# Side-chain substitutions in a nanobody against an ariadne-1-like protein

The target is a potential E3 ubiquitin-protein ligase, ariadne-1-like, from Endopterygota.

Target sequence: SLFFIFFRYIFKKAVDILCSCRQTLMYTYVFAYYVKKNNQSVIFEDNQKDLESATECLSEYLERDITSENLADIKQKVQDKYRYCDSRRKVLLEHVHEGYEKEWWDYKE

Starting nanobody, numbered sequentially along the chain: QVQLVESGGGLVQAGGSLRLSCAASGFTIDIYYTAWYRQAPGKEREWVAAIIGIGGTTKYADSVKGRFTISRDNAKNTVYLQMNSLKPEDTAVYYCYVLAEGTYWGQGTQVTVSA

Predicted complex (target, then binder):
């Protein structure tokens, strides 16, 4: 049915975004390993932790058993969460890039 | 266009209270990172407090813990800093900072705490 086709689309979108967020987090782990602590790196770590928490929440929703009673609720929660995750992913990447432009990052050798 | 407007600064005696506001326009603040910074004359700008993401997790500099409270009203698109038990060393220009898909600063609001 059209309902199940739309539901599959939302879950595929969520998985794609979850994968992108995990790839971004992996990159930021490497980045953070080399950055010396300062005010901007502390902000970065706080936002990294927020995205980590959000991706775990999204993953948990995707693993739930689907029933006719909870289908609409799970669909809404998954959709809200992957939109949040994608927005926070962009924020994290922009923070790295802006810090390169403005020379906020000091690195260990 | 993104704007952050701070208000609520002023002159207050030690032990007093002030409430700062940071009103945002051009985007919604509910999912982003918002912080207050302050800068005393002749000193570097220092981080004071932050409220993080949709969950609203709060963090504070040690020098203000227990005295300052950061909060957010999403309906008014505004972040607040409630400052209690103010000390002369809290005297500074206070700046609102937002990390979204870019960084944004307000123009600052002066807080002066007299002995």
């Amino acid at each position: 049915s059209l309902f199940f086709i739309f539901f599959r689309y939302i879950f595929k979108k969520a998985v794609d975004i979850l994968c992108s967020c995990r790839q971004t987090l992996m990159y930021t782990y490497v980045f953070a390993y080399y950055v010396k602590k300062n005010n901007q790196s502390v902000i970065f770590e706080d936002n990294q932790k927020d995205l980590e928490s959000a991706t775990e929440c999204l993953s948990e929703y995707l693993e739930r058993d689907i029933t006719s009673e909870n289908l609409a609720d799970i669909k809404q929660k998954v959709q809200d969460k992957y939109r949040y995750c994608d927005s926070r992913r962009k924020v994290l990447l922009e923070h790295v890039h802006e810090g390169y432009e403005k020379e906020w990052w000091d690195y260990k050798e | 266009q993104v704007q952050l407007v701070e208000s609520g600064g002023g002159l207050v005696q030690a032990g007093g209270s002030l409430r700062l506001s940071c009103a945002a326009s051009g985007f919604t603040i509910d999912i982003y990172y918002t912080a207050w910074y302050r800068q005393a004359p002749g000193k570097e700008r220092e981080w004071v407090a932050a409220i993080i993401g949709i969950g609203g997790t709060t963090k504070y500099a040690d020098s203000v813990k227990g005295r300052f409270t950061i909060s957010r009203d999403n309906a008014k698109n505004t972040v607040y800093l409630q400052m209690n038990s103010l000390k002369p060393e809290d005297t500074a220009v206070y700046y609102c900072y937002v990390l979204a898909e870019g960084t944004y600063w307000g123009q600052g609001t002066q807080v002066t705490v007299s002995a």

All structures and binding effects here are inferred by computation rather than observed in experiments.

## Design 1: Y97N/L99V

Y97N/L99V places the binder far below the starting design in predicted binding. Both positions are in CDR3, where Y97 grazes the target's Q40 and L99 rests against its V91 and H95. Both substitutions shrink a side chain, which could cost nonpolar contact, but the variant has no reliable modelled pose in which to check this.

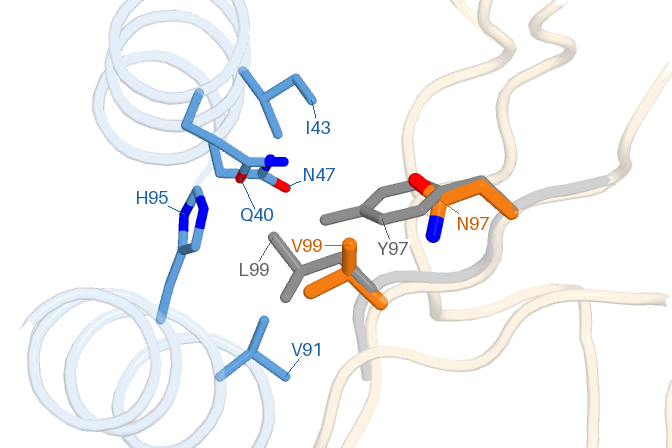
L99V and Y97N overlaid on the earlier pose near target Q40, I43, V91 and H95, with old side chains gray, new ones orange and target residues blue. Throughout, dashed lines are the polar contacts of just the one model drawn; a bond that most other predictions lack is treated as absent in the text.

## Design 2: I31N/I52R/E101D

At first look, I31N/I52R/E101D seems to hurt predicted binding badly. In the starting design, CDR1's I31 lies against the target's Y84 and hydrogen-bonds to R88 through its backbone. CDR2's I52 touches target D46 and D50, and CDR3's E101 touches K90. Arginine might seem a natural partner for two aspartates, but the complex cannot be modelled with confidence, and no single substitution can be blamed.

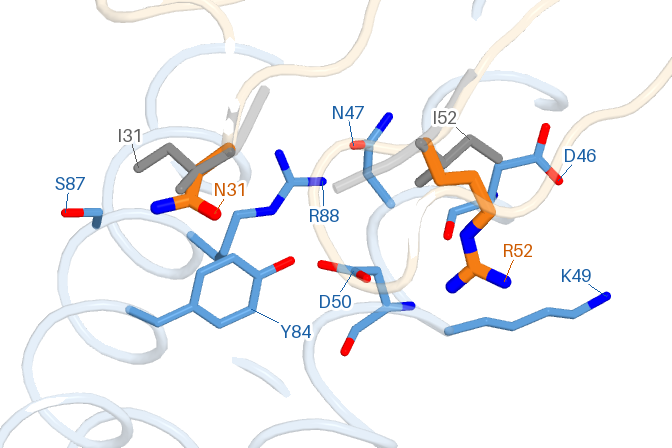
I52R and I31N overlaid on the earlier pose near target D46, D50, Y84 and R88.

## Design 3: Y33K/Y97N/L99I

If Y33K/Y97N/L99I is built into the binder, the target is predicted to find it a much looser partner. The ring of Y33, in CDR1, covers the target's I43 and N47, and a flexible, charged lysine is probably a poor substitute beside isoleucine. No dependable pose emerges. Y97N is present again, so this says little about the conservative L99I alone.

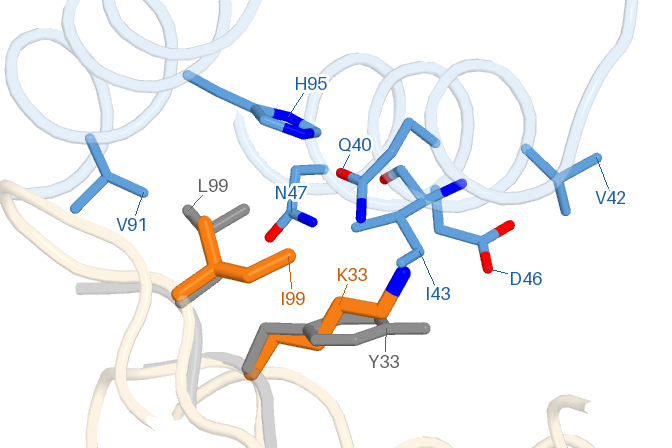
L99I and Y33K overlaid on the earlier pose near target I43, N47, V91 and H95.

## Design 4: Y32D/L99Y

Y32D/L99Y appears strongly detrimental to predicted binding. Both original binder residues rest on the target's V91. Aspartate brings a charge toward that nonpolar side chain, while tyrosine at 99 needs more room than leucine. Either could matter, but the variant's placement is too uncertain to tell. The starting design remains the best so far.

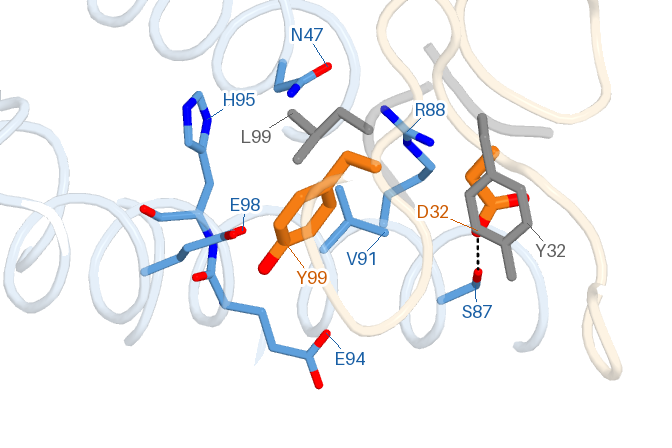
L99Y and Y32D near target R88, V91 and H95.

## Design 5: Y32N/T103S

With Y32N/T103S in place, the binder is predicted to bind the target better. Binder position 32 trades its contact with target V91 for a hydrogen bond to R88. In CDR3, T103 both touches and hydrogen-bonds to the target's E98. Serine gives up the packing, keeps a hydrogen bond and adds another through its backbone.

Elsewhere, binder K59 no longer sits close to the like-charged target K49, and binder E101 eases away from K90. The new hydrogen bonds and reduced repulsion may explain the gain, though the two substitutions cannot be separated. Both carry forward into the best design so far.

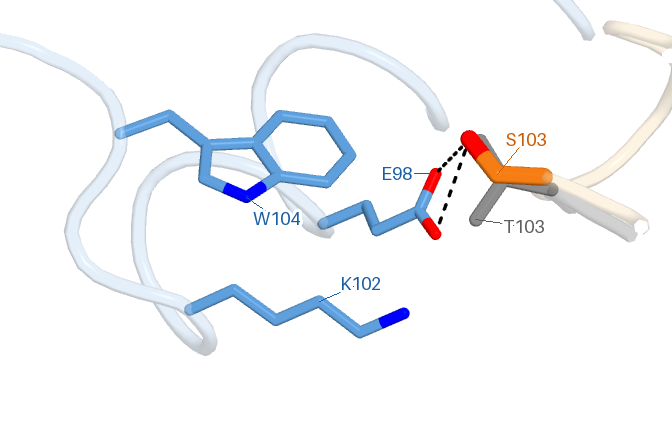
T103S near target E98, K102 and W104.

## Design 6: Y97N/E101R/S103E

Under Y97N/E101R/S103E, interaction with the target is expected to be strongly disfavoured. In the best design so far, Y97 leans on target I43, while E101 only brushes K90, V91 and E94. S103E replaces a hydrogen-bond donor with an acid beside the target's acidic E98, a plausible source of repulsion. With no trustworthy pose, the part played by E101R is unknown.

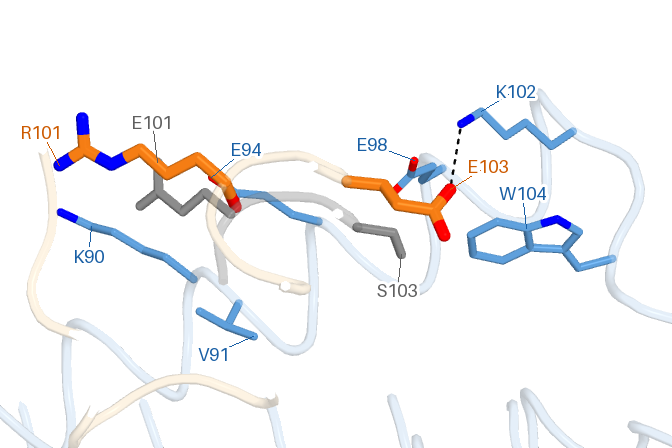
S103E and E101R near target K90, E94 and E98.

## Design 7: G53I/I54Y/A100L

G53I/I54Y/A100L falls far below the best design so far in predicted binding. In CDR2, G53 lies just within reach of target D50 and Y84, and I54 both rests on Y84 and bonds to it through the backbone. CDR3's A100 skims target V91. All three replacements are larger, so crowding is a reasonable guess, though the model gives no firm pose.

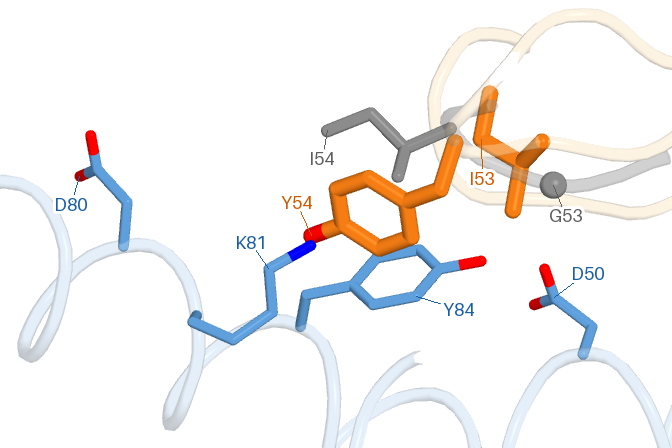
I54Y and G53I overlaid on the earlier pose near target D50, K81 and Y84.

## Design 8: G53A/I54E

On a first reading, G53A/I54E seems to hurt predicted binding. Alanine makes the same faint contacts with target D50 and Y84 as glycine. E54 keeps the packing and backbone hydrogen bond to Y84 and adds a salt bridge to target K81.

The contacts do not explain the decline. Perhaps the loop needs glycine's backbone freedom, or the glutamate pays too much for shedding water. An extra salt bridge does not guarantee a better design.

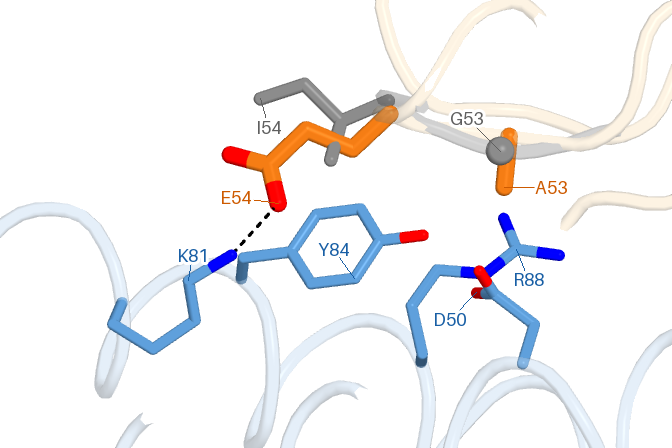
I54E and G53A near target D50, K81 and Y84.

## Design 9: N32R/I52V/G53M

If the binder carries N32R/I52V/G53M, it is expected to be a far looser partner for the target. N32R puts a positive charge where asparagine bonds to the positive target R88. I52V shortens the side chain lying on target D46 and D50, and G53M adds bulk next door. Each is a possible liability, and no convincing pose is available to distinguish them.

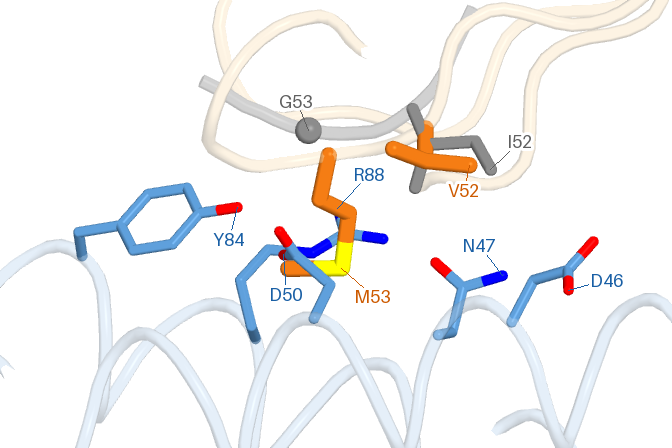
I52V and G53M overlaid on the earlier pose near target D46, D50 and Y84.

## Design 10: I52A/G53R/I54L

I52A/G53R/I54L appears very harmful to predicted binding. It rewrites the CDR2 stretch facing the target's D46, D50 and Y84, and the model cannot settle on a complex. Alanine removes most of the packing surface at 52, and leucine changes the branching at 54. Any attraction between the new arginine and target D50 seems insufficient to compensate.

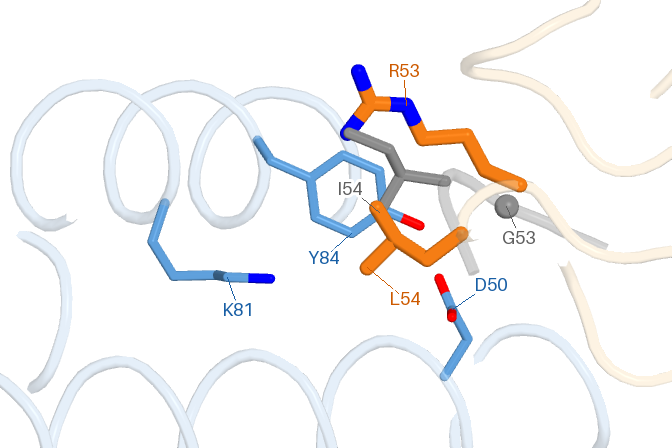
G53R and I54L near target D50, K81 and Y84.

## Design 11: G53D/I54T/Y97F

With G53D/I54T/Y97F in place, the binder is predicted to bind much worse, and its position on the target is uncertain. G53D introduces an acid near the target's D50, while I54T makes the side chain on Y84 smaller and more polar. Y97F keeps the ring that meets target I43, so the CDR2 substitutions are the likelier suspects, though unproven.

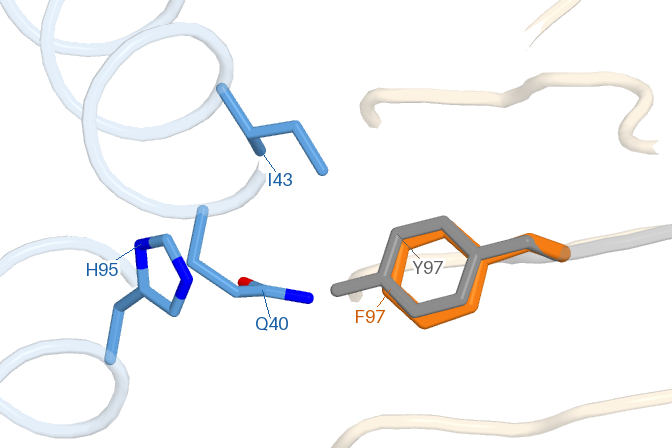
Y97F overlaid on the earlier pose near target Q40, I43 and H95.

## Design 12: N32F/I54S/S103A

Under N32F/I54S/S103A, the modelled interaction is heavily disfavoured. Phenylalanine cannot reproduce asparagine's side-chain hydrogen bond to target R88, serine offers little surface to Y84, and alanine lacks a hydroxyl for E98. Three contacts may therefore weaken together, although no reliable pose confirms it.

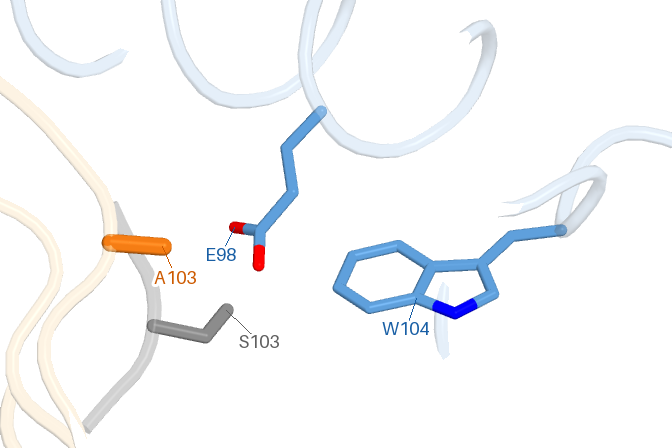
S103A near target E98 and W104.

## Design 13: G53N/A100Q

G53N/A100Q comes in below the best design so far in predicted binding. Where glycine hardly reaches the target, N53 hydrogen-bonds to N47, D50 and R88 and presses against D50. Q100, like alanine, only skims target V91. The binder's framework also gains contacts, Y37 with target N39 and I43, and the R45 backbone with N39.

However, binder I52 loses its contact with D50, and I54 loses its backbone bond to Y84. A side chain at 53 may displace CDR2, costing more than the new bonds return.

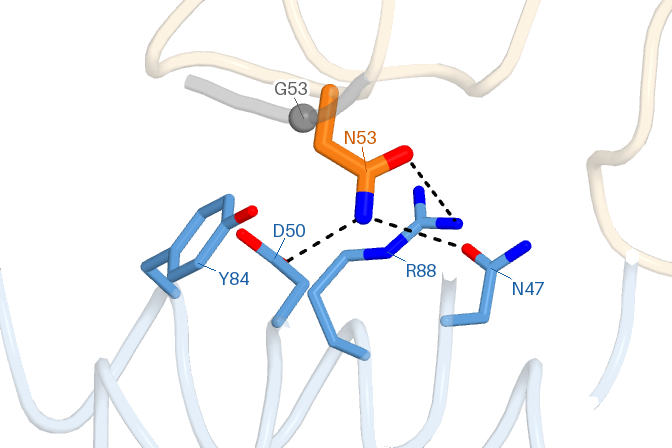
G53N near target N47, D50, Y84 and R88.

## Design 14: N32D/Y33F/Y97N

A quick look at N32D/Y33F/Y97N suggests a large loss in predicted binding. Aspartate could in principle pair with target R88, and phenylalanine keeps a ring for I43 and N47, yet no credible pose results. Y97N removes the other binder ring on target I43. It recurs in several poor designs, which makes it suspect, but always alongside other substitutions.

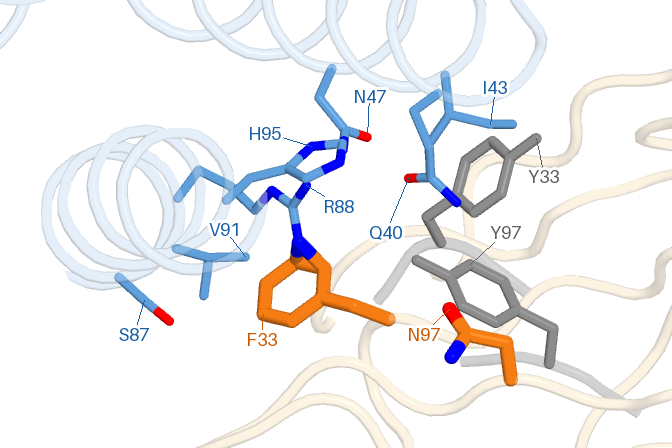
Y33F and Y97N near target Q40, I43 and N47.

## Design 15: N32Y/Y33W/S103Y

If N32Y/Y33W/S103Y is introduced, the target is predicted to hold the binder far more loosely. N32Y restores the starting residue in place of the asparagine bonded to target R88. The other two substitutions enlarge the side chains facing target I43 and N47, and E98, respectively. They may not fit, but the pose is too doubtful to locate a clash.

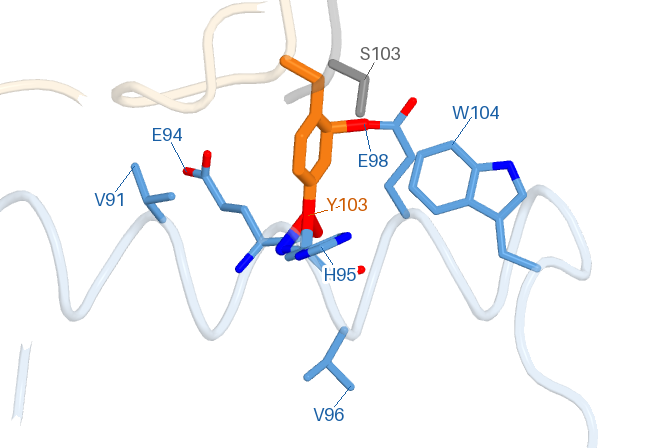
S103Y near target E94, H95, E98 and W104.

## Design 16: I29L/N32Y/E101R

I29L/N32Y/E101R appears beneficial to predicted binding. Position 29, in CDR1, makes no lasting target contact with either side chain. Y32 gives up the hydrogen bond to target R88 and returns to V91. R101 turns glutamate's glancing contacts into packing against target K90 and E94, with a salt bridge to E94.

Replacing an acid with a base beside E94 is an attractive explanation, though it is not isolated. E101R and N32Y each appeared earlier in a much poorer design, so a poor combination need not condemn every member. All three substitutions carry forward.

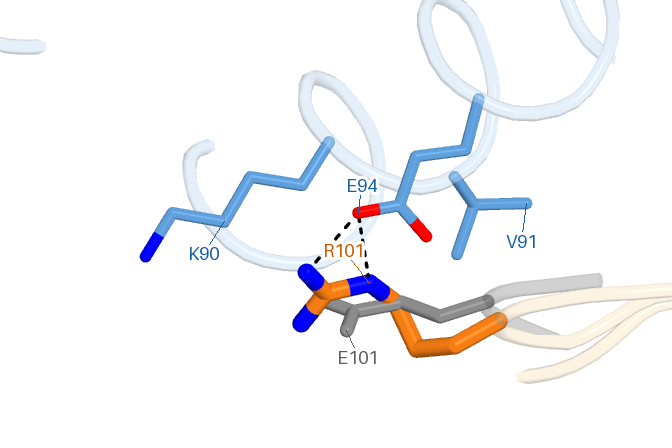
E101R near target K90, V91 and E94.

## Design 17: I54V/A100D/R101H

With I54V/A100D/R101H in place, predicted binding improves on the best design so far. V54 keeps isoleucine's packing and backbone bond to target Y84. Whereas A100 only skims target V91, D100 forms a salt bridge with R88. H101 exchanges arginine's salt bridge for a hydrogen bond to target E94, and lies against V91 and E94 instead of K90 and E94.

Other binder residues adjust. Y32 moves from target V91 to Y84, Y33 gains D46, and the L99 backbone bonds to R88, while I31 loses both Y84 and R88. The gain may come from CDR3 engaging R88, but credit belongs to the set, and all three substitutions are kept.

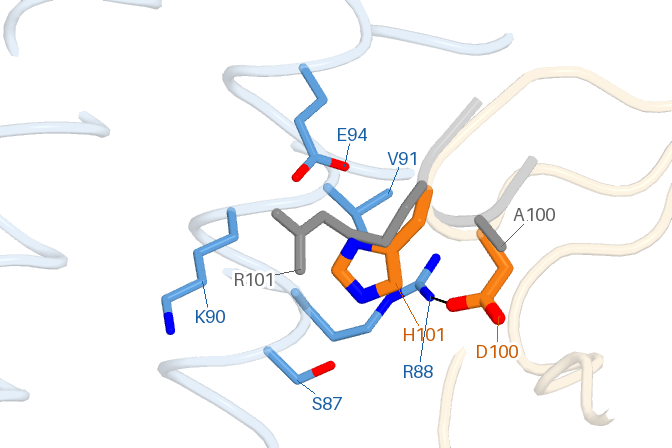
R101H and A100D near target R88, V91 and E94.

## Design 18: Y97L/H101V/S103H

Under Y97L/H101V/S103H, binding is predicted to be strongly disfavoured, with no well-defined pose. Leucine removes the ring on target I43, valine cannot replace histidine's hydrogen bond to E94, and histidine is much bulkier than the serine bonded to E98. Any of these could contribute, and none is kept.

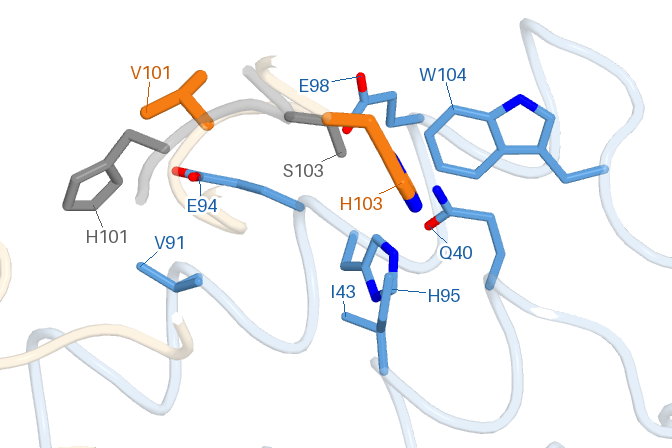
H101V and S103H overlaid on the earlier pose near target V91, E94, H95 and E98.

## What this target wants from a binder

Design 17 is the best overall, with a confidently modelled interface and far better predicted binding than the start. Its net substitutions are I29L/I54V/A100D/E101H/T103S.

Final sequence: QVQLVESGGGLVQAGGSLRLSCAASGFTLDIYYTAWYRQAPGKEREWVAAIIGVGGTTKYADSVKGRFTISRDNAKNTVYLQMNSLKPEDTAVYYCYVLDHGSYWGQGTQVTVSA

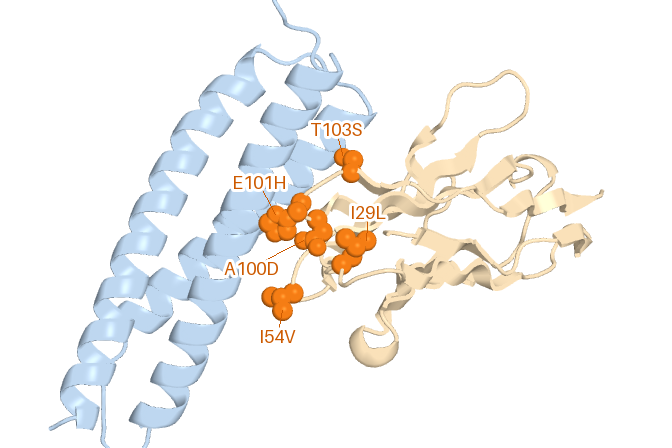
The whole final complex, with the target pale blue, the binder pale orange and side chains that differ from the start as orange spheres.

The predictions favour a binder that covers the target's helices with aromatic and aliphatic side chains. Binder Y32 meets target Y84 and R88, although asparagine also works at 32. Y33 covers target I43, D46 and N47, Y97 rests on I43, and framework Y37 touches N39. I52 lies on target D46 and D50, and L99 on V91 and H95. Position 54 suits valine or isoleucine against target Y84, with its backbone hydrogen bond intact.

Around this packing, the predictions favour complementary polar groups. Binder K59 pairs with target D46, and D100 with R88, which also bonds to the L99 backbone. Target E94 suits a hydrogen-bond donor at 101, histidine or arginine, and E98 suits a small hydroxyl side chain at 103.

The predictions argue against replacing binder G53, altering Y33, I52, Y97 or L99, or putting bulk or negative charge at 103. Every design that did so fared worse, but each carried several substitutions, so these are cautions about positions rather than isolated effects.